A nanobody against 4a-hydroxytetrahydrobiopterin dehydratase

On this Enterovirga enzyme, the nanobody covers one side of a helix near the N-terminus, the loop after it, neighboring strands and a patch near the C-terminus. Every structure and binding outcome here is a computational estimate, and none has been measured.

Target sequence: MTRLTDDAIEAALVRLPGWHRDGEAIVRIVALKGFMRPLLLANAIGHLADQADHHPELTVAWGSLTIRLWTHVAGGLTQRDFDLAERIDRIVDVPR

Starting nanobody: QVQLQESGGGLVQPGGSLRLSCAASGSVSSIDTMGWYRQAPGKQRELVAAINSKGITAYADSVKGRFTISRDNAKNTVYLQMNSLKPEDTAVYYCTALDSLVLVLYWGQGTQVTVSS

Here is the predicted structure of the unmutated complex.
């Protein structure tokens, strides 16, 4: 598994407009009312992550879900992180 | 708070061209990536093109070579030049902008593009 360069990460993030880089991870914060909506979204993402055999760190809070991705064995970001983020976005992107 | 206003949609024949514009207003000093999504009836919303503040671009495979995204950082405005339009490009097109300080993705209200003879 190959860590991406900073330039490759910047280019990949342009394809994922709702995500931002935080050190050696990428993060998306999804605003959702209450607690149950973030929790149910986390459940859907958990299922997707199992199918992909690649798992984010998910933080469920009142009013938001935070989704954090990196590749543990690489110690940073790989193409797998961006591929899963793209699939997550298909679940998350609903117009406000 | 950021408001996005799209313009330039409409009806065009196949092979034709349209140019979409989207101006950001409000608290615009920390806007980074701007982009365009589209949603056709019965389909999921999809990214069409995006551009960051450094001018690095990305395109969906289905529009590469036909669509060009650009931006005017001084005006906080993003443009989508759409050439060689096909009926499958028919959709509502939504402008987006990421505010990099508050980490919020803002959405415009959409503009209809219809490609039909």
């Amino acid at each position: 598994m190959t860590r991406l360069t900073d330039d490759a990460i910047e280019a990949a993030l342009v394809r994922l407009p709702g995500w931002h880089r935080d050190g050696e991870a990428i993060v998306r914060i999804v605003a959702l009312k209450g607690f149950m909506r973030p929790l149910l979204l986390a459940n859907a993402i958990g299922h997707l992550a199992d199918q992909a055999d690649h798992h984010p760190e998910l933080t469920v809070a009142w009013g938001s879900l935070t989704i954090r991705l990196w590749t543990h064995v690489a110690g940073g970001l790989t193409q797998r992180d961006f591929d899963l983020a793209e699939r997550i976005d298909r679940i998350v992107d609903v117009p406000r | 708070q950021v408001q996005l206003q799209e313009s330039g949609g409409g009806l065009v024949q196949p092979g034709g061209s349209l140019r979409l514009s989207c101006a950001a207003s409000g608290s615009v000093s920390s806007i980074d990536t701007m982009g365009w999504y589209r949603q056709a009836p019965g389909k999921q919303r999809e990214l069409v093109a995006a551009i960051n503040s450094k001018g690095i671009t990305a395109y969906a495979d289905s529009v590469k070579g036909r669509f060009t995204i650009s931006r005017d950082n001084a005006k906080n405005t993003v443009y989508l030049q759409m050439n060689s339009l096909k009926p499958e490009d028919t959709a509502v097109y939504y402008c987006t902008a990421l505010d990099s300080l508050v980490l919020v993705l803002y959405w415009g209200q959409g503009t209809q593009v219809t490609v039909s003879s």

Numbering runs sequentially along each chain, without an antibody scheme. Each round mutates the nanobody's running best, initially this starting design.

What comes of Asn52→Tyr/Thr57→Ser/Tyr59→Glu/Leu105→Ala? In CDR2, Asn52 rests on target Val14, Thr57 grazes it, and Tyr59 makes a backbone hydrogen bond to target Arg15; CDR3's Leu105 covers target Pro17 and Gly18. The variant underperforms badly in silico and has no reliable docked structure, so the four effects cannot be separated.

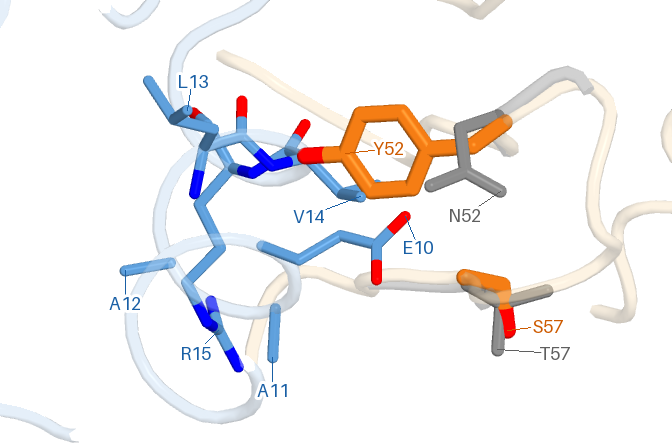
Asn52→Tyr/Thr57→Ser overlaid on the earlier pose near target Glu10, Val14 and Arg15, with old side chains gray, new ones orange and target residues blue. Here and below, any dashes link polar atoms that lie close in one sampled model; only those that persist from model to model count as bonds in the text.

How does Ala50→Met fare, where CDR2's alanine sits against target Val14? It is predicted to diminish binding sharply, and no convincing complex emerges. Methionine is hydrophobic too, but probably too long for the space.

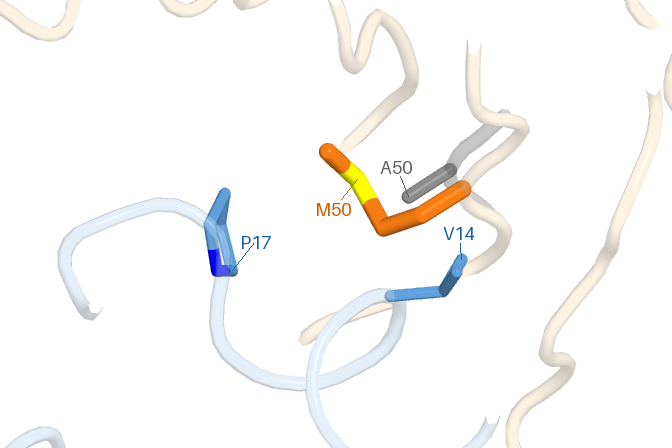
Ala50→Met beside target Val14 and Pro17.

What about Asn52→Asp/Lys54→Arg? Asn52 touches target Val14, while CDR2's Lys54 lies against target Glu10 and forms a salt bridge with it. The pair is far inferior by the score, with its placement uncertain. Arginine preserves the positive charge, whereas aspartate may be repelled by Glu10, but neither is tested alone.

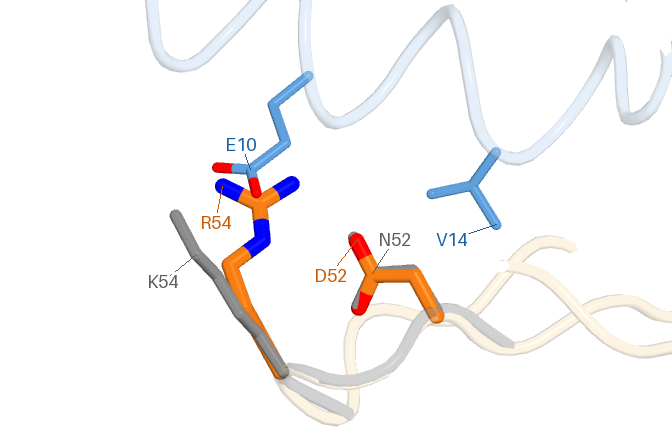
Asn52→Asp/Lys54→Arg overlaid on the earlier pose near target Glu10 and Val14.

What does Ala58→Val do at a CDR2 position touching target Val14 and Arg15? It is predicted to be harmful. Both contacts persist, and nanobody Lys64 no longer sits near the like-charged Arg15, so the contacts do not explain the decline.

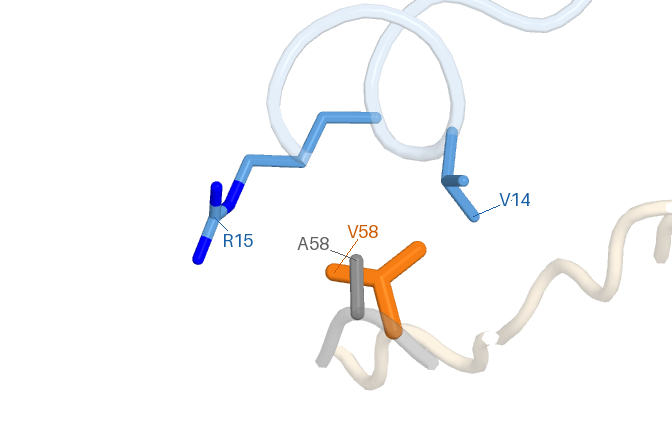
Ala58→Val beside target Val14 and Arg15.

How does Asn52→Asp/Tyr59→Pro/Leu103→Gly/Leu105→Ile compare? The original residues meet, respectively, target Val14, Arg15, His20 with Ile29, and Pro17 with Gly18. This set underperforms severely in silico, leaving the binding mode unresolved. Proline could distort the backbone and glycine removes a packing side chain, though no single cause is established.

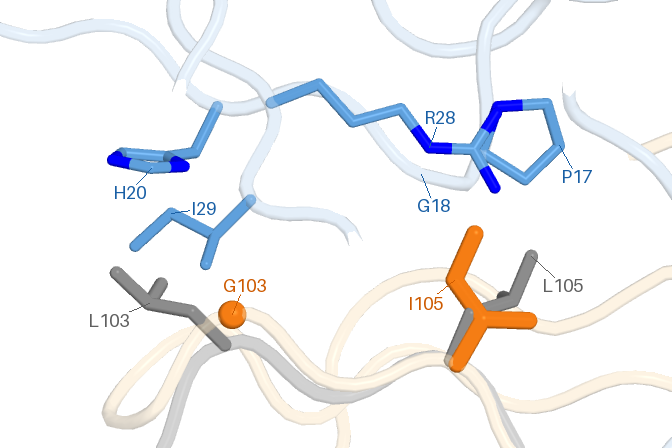
Leu103→Gly/Leu105→Ile overlaid on the earlier pose near target Pro17, Gly18, His20 and Ile29.

And Asn52→Arg alone, replacing the amide against target Val14? The mutation is predicted to be very harmful, and the nanobody finds no dependable position. Tyrosine and aspartate here also accompanied steep declines, suggesting that this spot suits a compact, neutral, polar side chain.

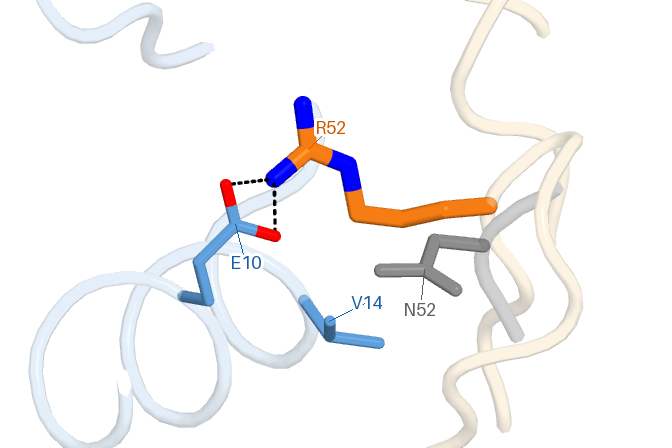
Asn52→Arg near target Glu10 and Val14.

What follows from Ala58→Tyr/Val104→Leu? Ala58 touches target Val14 and Arg15, while CDR3's Val104 has no consistent partner. The pair outperforms the start in silico and becomes the running best. Tyr58 keeps both contacts, Leu104 reaches target Ile29, and nanobody Lys64 again leaves Arg15. A flat ring against arginine and added hydrophobic packing are both plausible contributions, but their shares are unknown.

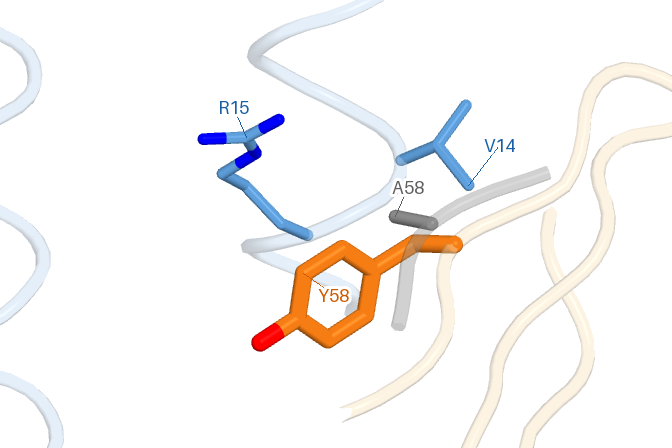
Ala58→Tyr beside target Val14 and Arg15.

What is the effect of Thr57→Val, where threonine only brushes target Val14? It is predicted to diminish binding. Valine brushes the same residue, while nanobody Asn52 gains a hydrogen bond to target Glu10 and nanobody Lys54 loses its packing there. Removing the hydroxyl may shift CDR2 unfavorably.

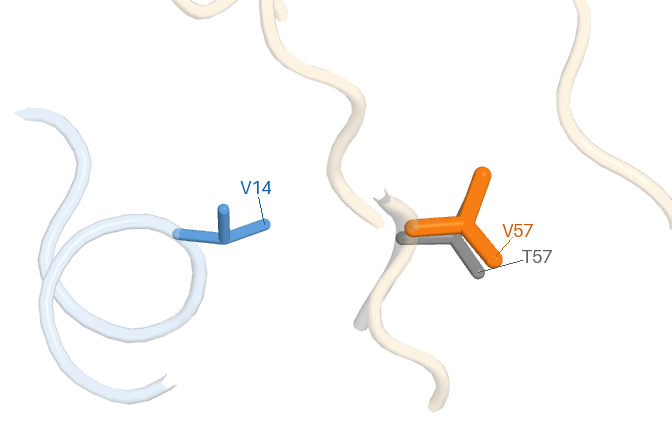
Thr57→Val near target Val14.

Where does Thr33→Tyr/Asn52→Val/Thr57→Met/Leu98→Asn lead? CDR1's Thr33 contacts target Pro17, Asn52 and Thr57 border target Val14, and CDR3's Leu98 lies on target Gly18. The result is much inferior by the score, without a trustworthy model of the complex. Crowding at Pro17 or the loss of Asn52 could each contribute.

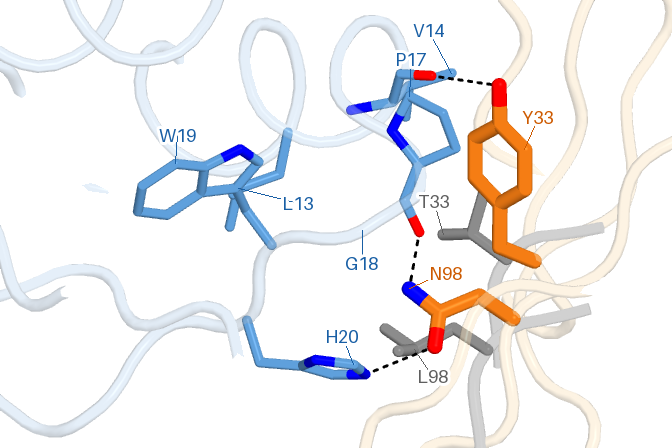
Thr33→Tyr/Leu98→Asn near target Val14, Pro17, Gly18 and His20.

How about Ala50→Phe/Thr96→Tyr/Ser100→Gln/Leu105→Tyr? Ala50 meets target Val14 and Leu105 meets target Pro17 and Gly18; in CDR3, Thr96 skims target Pro17 and Ser100 skims target His20. Predicted binding falls steeply, and docking is inconclusive. All four side chains grow, and phenylalanine may crowd Val14 as methionine seemed to.

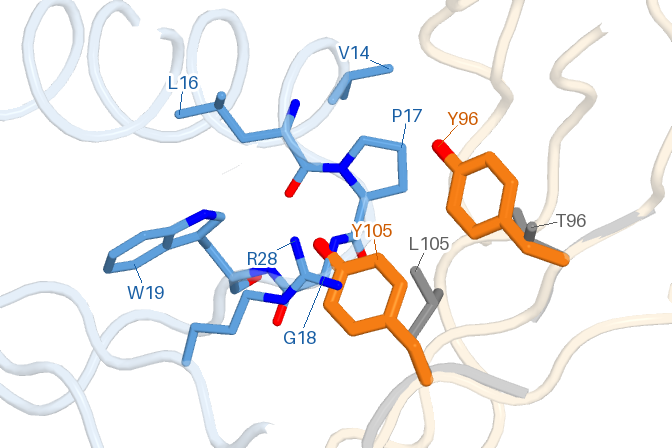
Thr96→Tyr/Leu105→Tyr overlaid on the earlier pose near target Pro17, Gly18 and Trp19.

What happens with Leu98→Phe, where leucine contacts only target Gly18? It is predicted to boost binding and joins the running best. The ring spans target Pro17, Gly18 and His20, probably because a flat aromatic face can lie close to a loop where glycine leaves the backbone exposed.

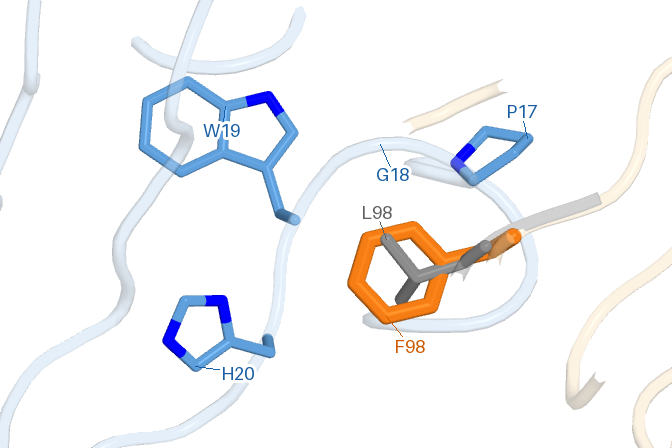
Leu98→Phe beside target Pro17, Gly18, Trp19 and His20.

How does Asp32→Gly/Leu101→Pro/Val102→Thr/Leu103→Arg perform? Asp32 in CDR1 and Leu101 and Val102 in CDR3 make no lasting target contact, while Leu103 lies against target His20 and Ile29. The variant is superior by the score, and all four mutations carry forward. Arg103 keeps both partners, and the other three still lack any. Nanobody Leu104 adds target Ala31, while nanobody Phe98 leaves target Pro17. CDR3 may have settled differently, but no one mutation can take the credit.

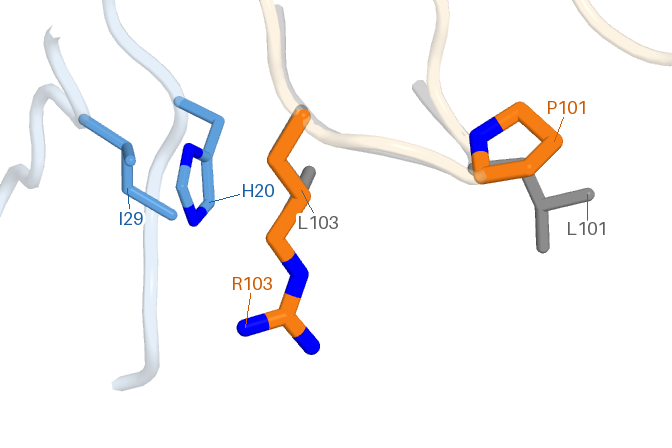
Leu101→Pro/Leu103→Arg near target His20 and Ile29.

What results from Asn52→Asp/Tyr58→Leu, given that both old residues touch target Val14 and Tyr58 also touches target Arg15? The pair underperforms heavily in silico and yields no credible arrangement. Every variant carrying Asp52 has done so, which leaves the effect of Leu58 unclear.

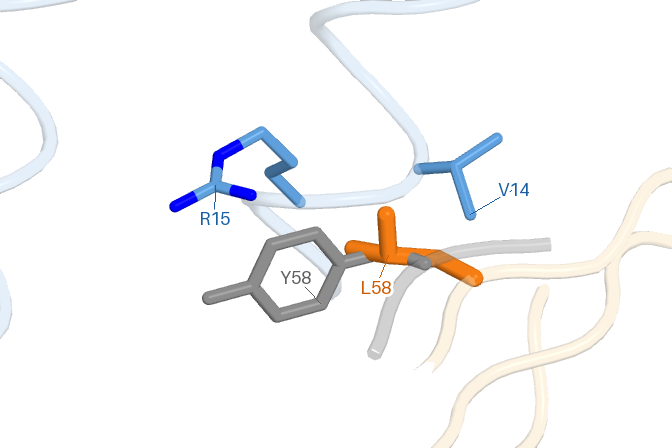
Tyr58→Leu beside target Val14 and Arg15.

What does the reversal Phe98→Leu do, now that phenylalanine rests on target Gly18 and His20? It is predicted to be about neutral, and the running best retains Phe98. Leucine touches only Gly18. The ring's earlier advantage may have depended on the Pro17 contact it has since lost.

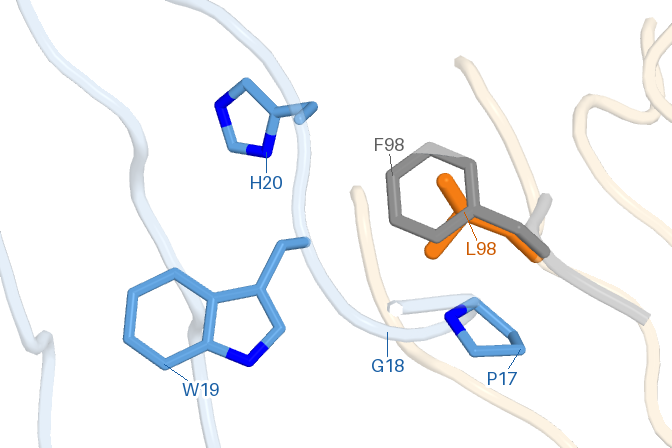
Phe98→Leu beside target Pro17, Gly18, Trp19 and His20.

What of Thr33→Gly/Ile56→Leu/Tyr58→Arg/Phe98→Leu? Thr33 contacts target Pro17, CDR2's Ile56 target Glu10 and Val14, Tyr58 target Val14 and Arg15, and Phe98 target Gly18 and His20. The set is predicted to be very harmful, with no well-defined complex. Since Leu98 alone is harmless in silico, suspicion falls on the others; Arg58, for instance, could repel Arg15.

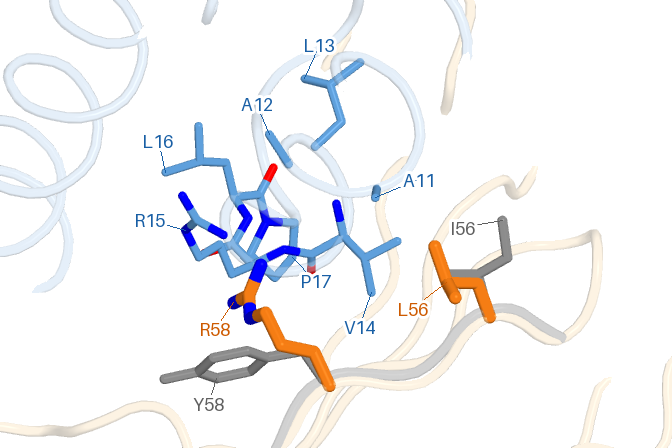
Ile56→Leu/Tyr58→Arg overlaid on the earlier pose near target Ala11, Val14 and Arg15.

How does Val28→Ile/Gly55→Asp/Arg103→Ser/Leu104→Ala turn out? Val28 in CDR1 and Gly55 in CDR2 have no stable target partners; Arg103 meets target His20 and Ile29, and Leu104 meets target Ile29 and Ala31. The variant is inferior by the score. Ser103 only grazes its partners, Ala104 loses both, and the other two remain out of contact. Shorter side chains probably leave the target's strands poorly covered.

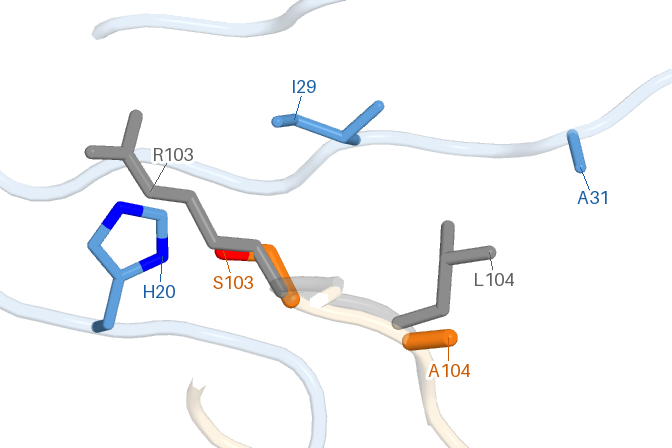
Arg103→Ser/Leu104→Ala near target His20, Ile29 and Ala31.

The best design overall carries Asp32→Gly/Ala58→Tyr/Leu98→Phe/Leu101→Pro/Val102→Thr/Leu103→Arg/Val104→Leu. It far outperforms the start in silico, and its interface is modelled with confidence.

Final nanobody: QVQLQESGGGLVQPGGSLRLSCAASGSVSSIGTMGWYRQAPGKQRELVAAINSKGITYYADSVKGRFTISRDNAKNTVYLQMNSLKPEDTAVYYCTAFDSPTRLLYWGQGTQVTVSS

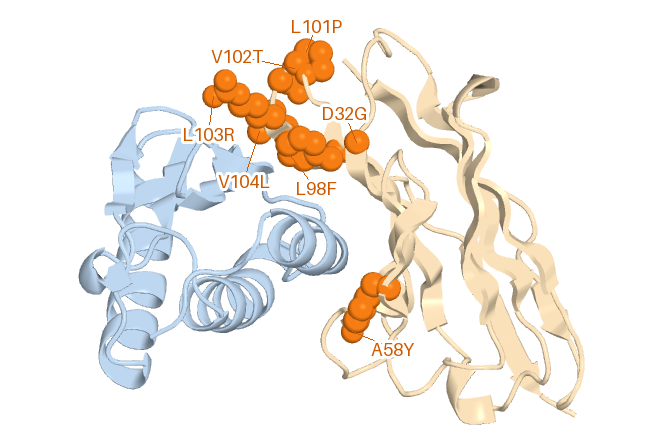
The whole final complex, with the target pale blue, the nanobody pale orange and side chains that differ from the start as orange spheres.

Around target Val14 and Arg15, the predictions favor a nanobody with small Ala50, neutral polar Asn52 and threonine at 57. Ile56 packs alongside, Lys54 pairs with target Glu10, and Tyr58 fits, although its benefit is seen only together with Leu104.

Over target Pro17 and Gly18, the favored design keeps Thr33, framework Tyr37 and Leu47, and Leu105, with either phenylalanine or leucine at 98. On target His20, Ile29 and Ala31, the predictions favor reach: a long side chain at nanobody position 103 and hydrophobic leucine at 104. Framework Gln39 and Arg45 on target Pro95, and Trp107 on target Asp93, complete the interface, though their importance is untested.

The predictions argue against bulk at nanobody position 50, replacing Asn52, valine at 57 or 58, and shortening 103 and 104 together.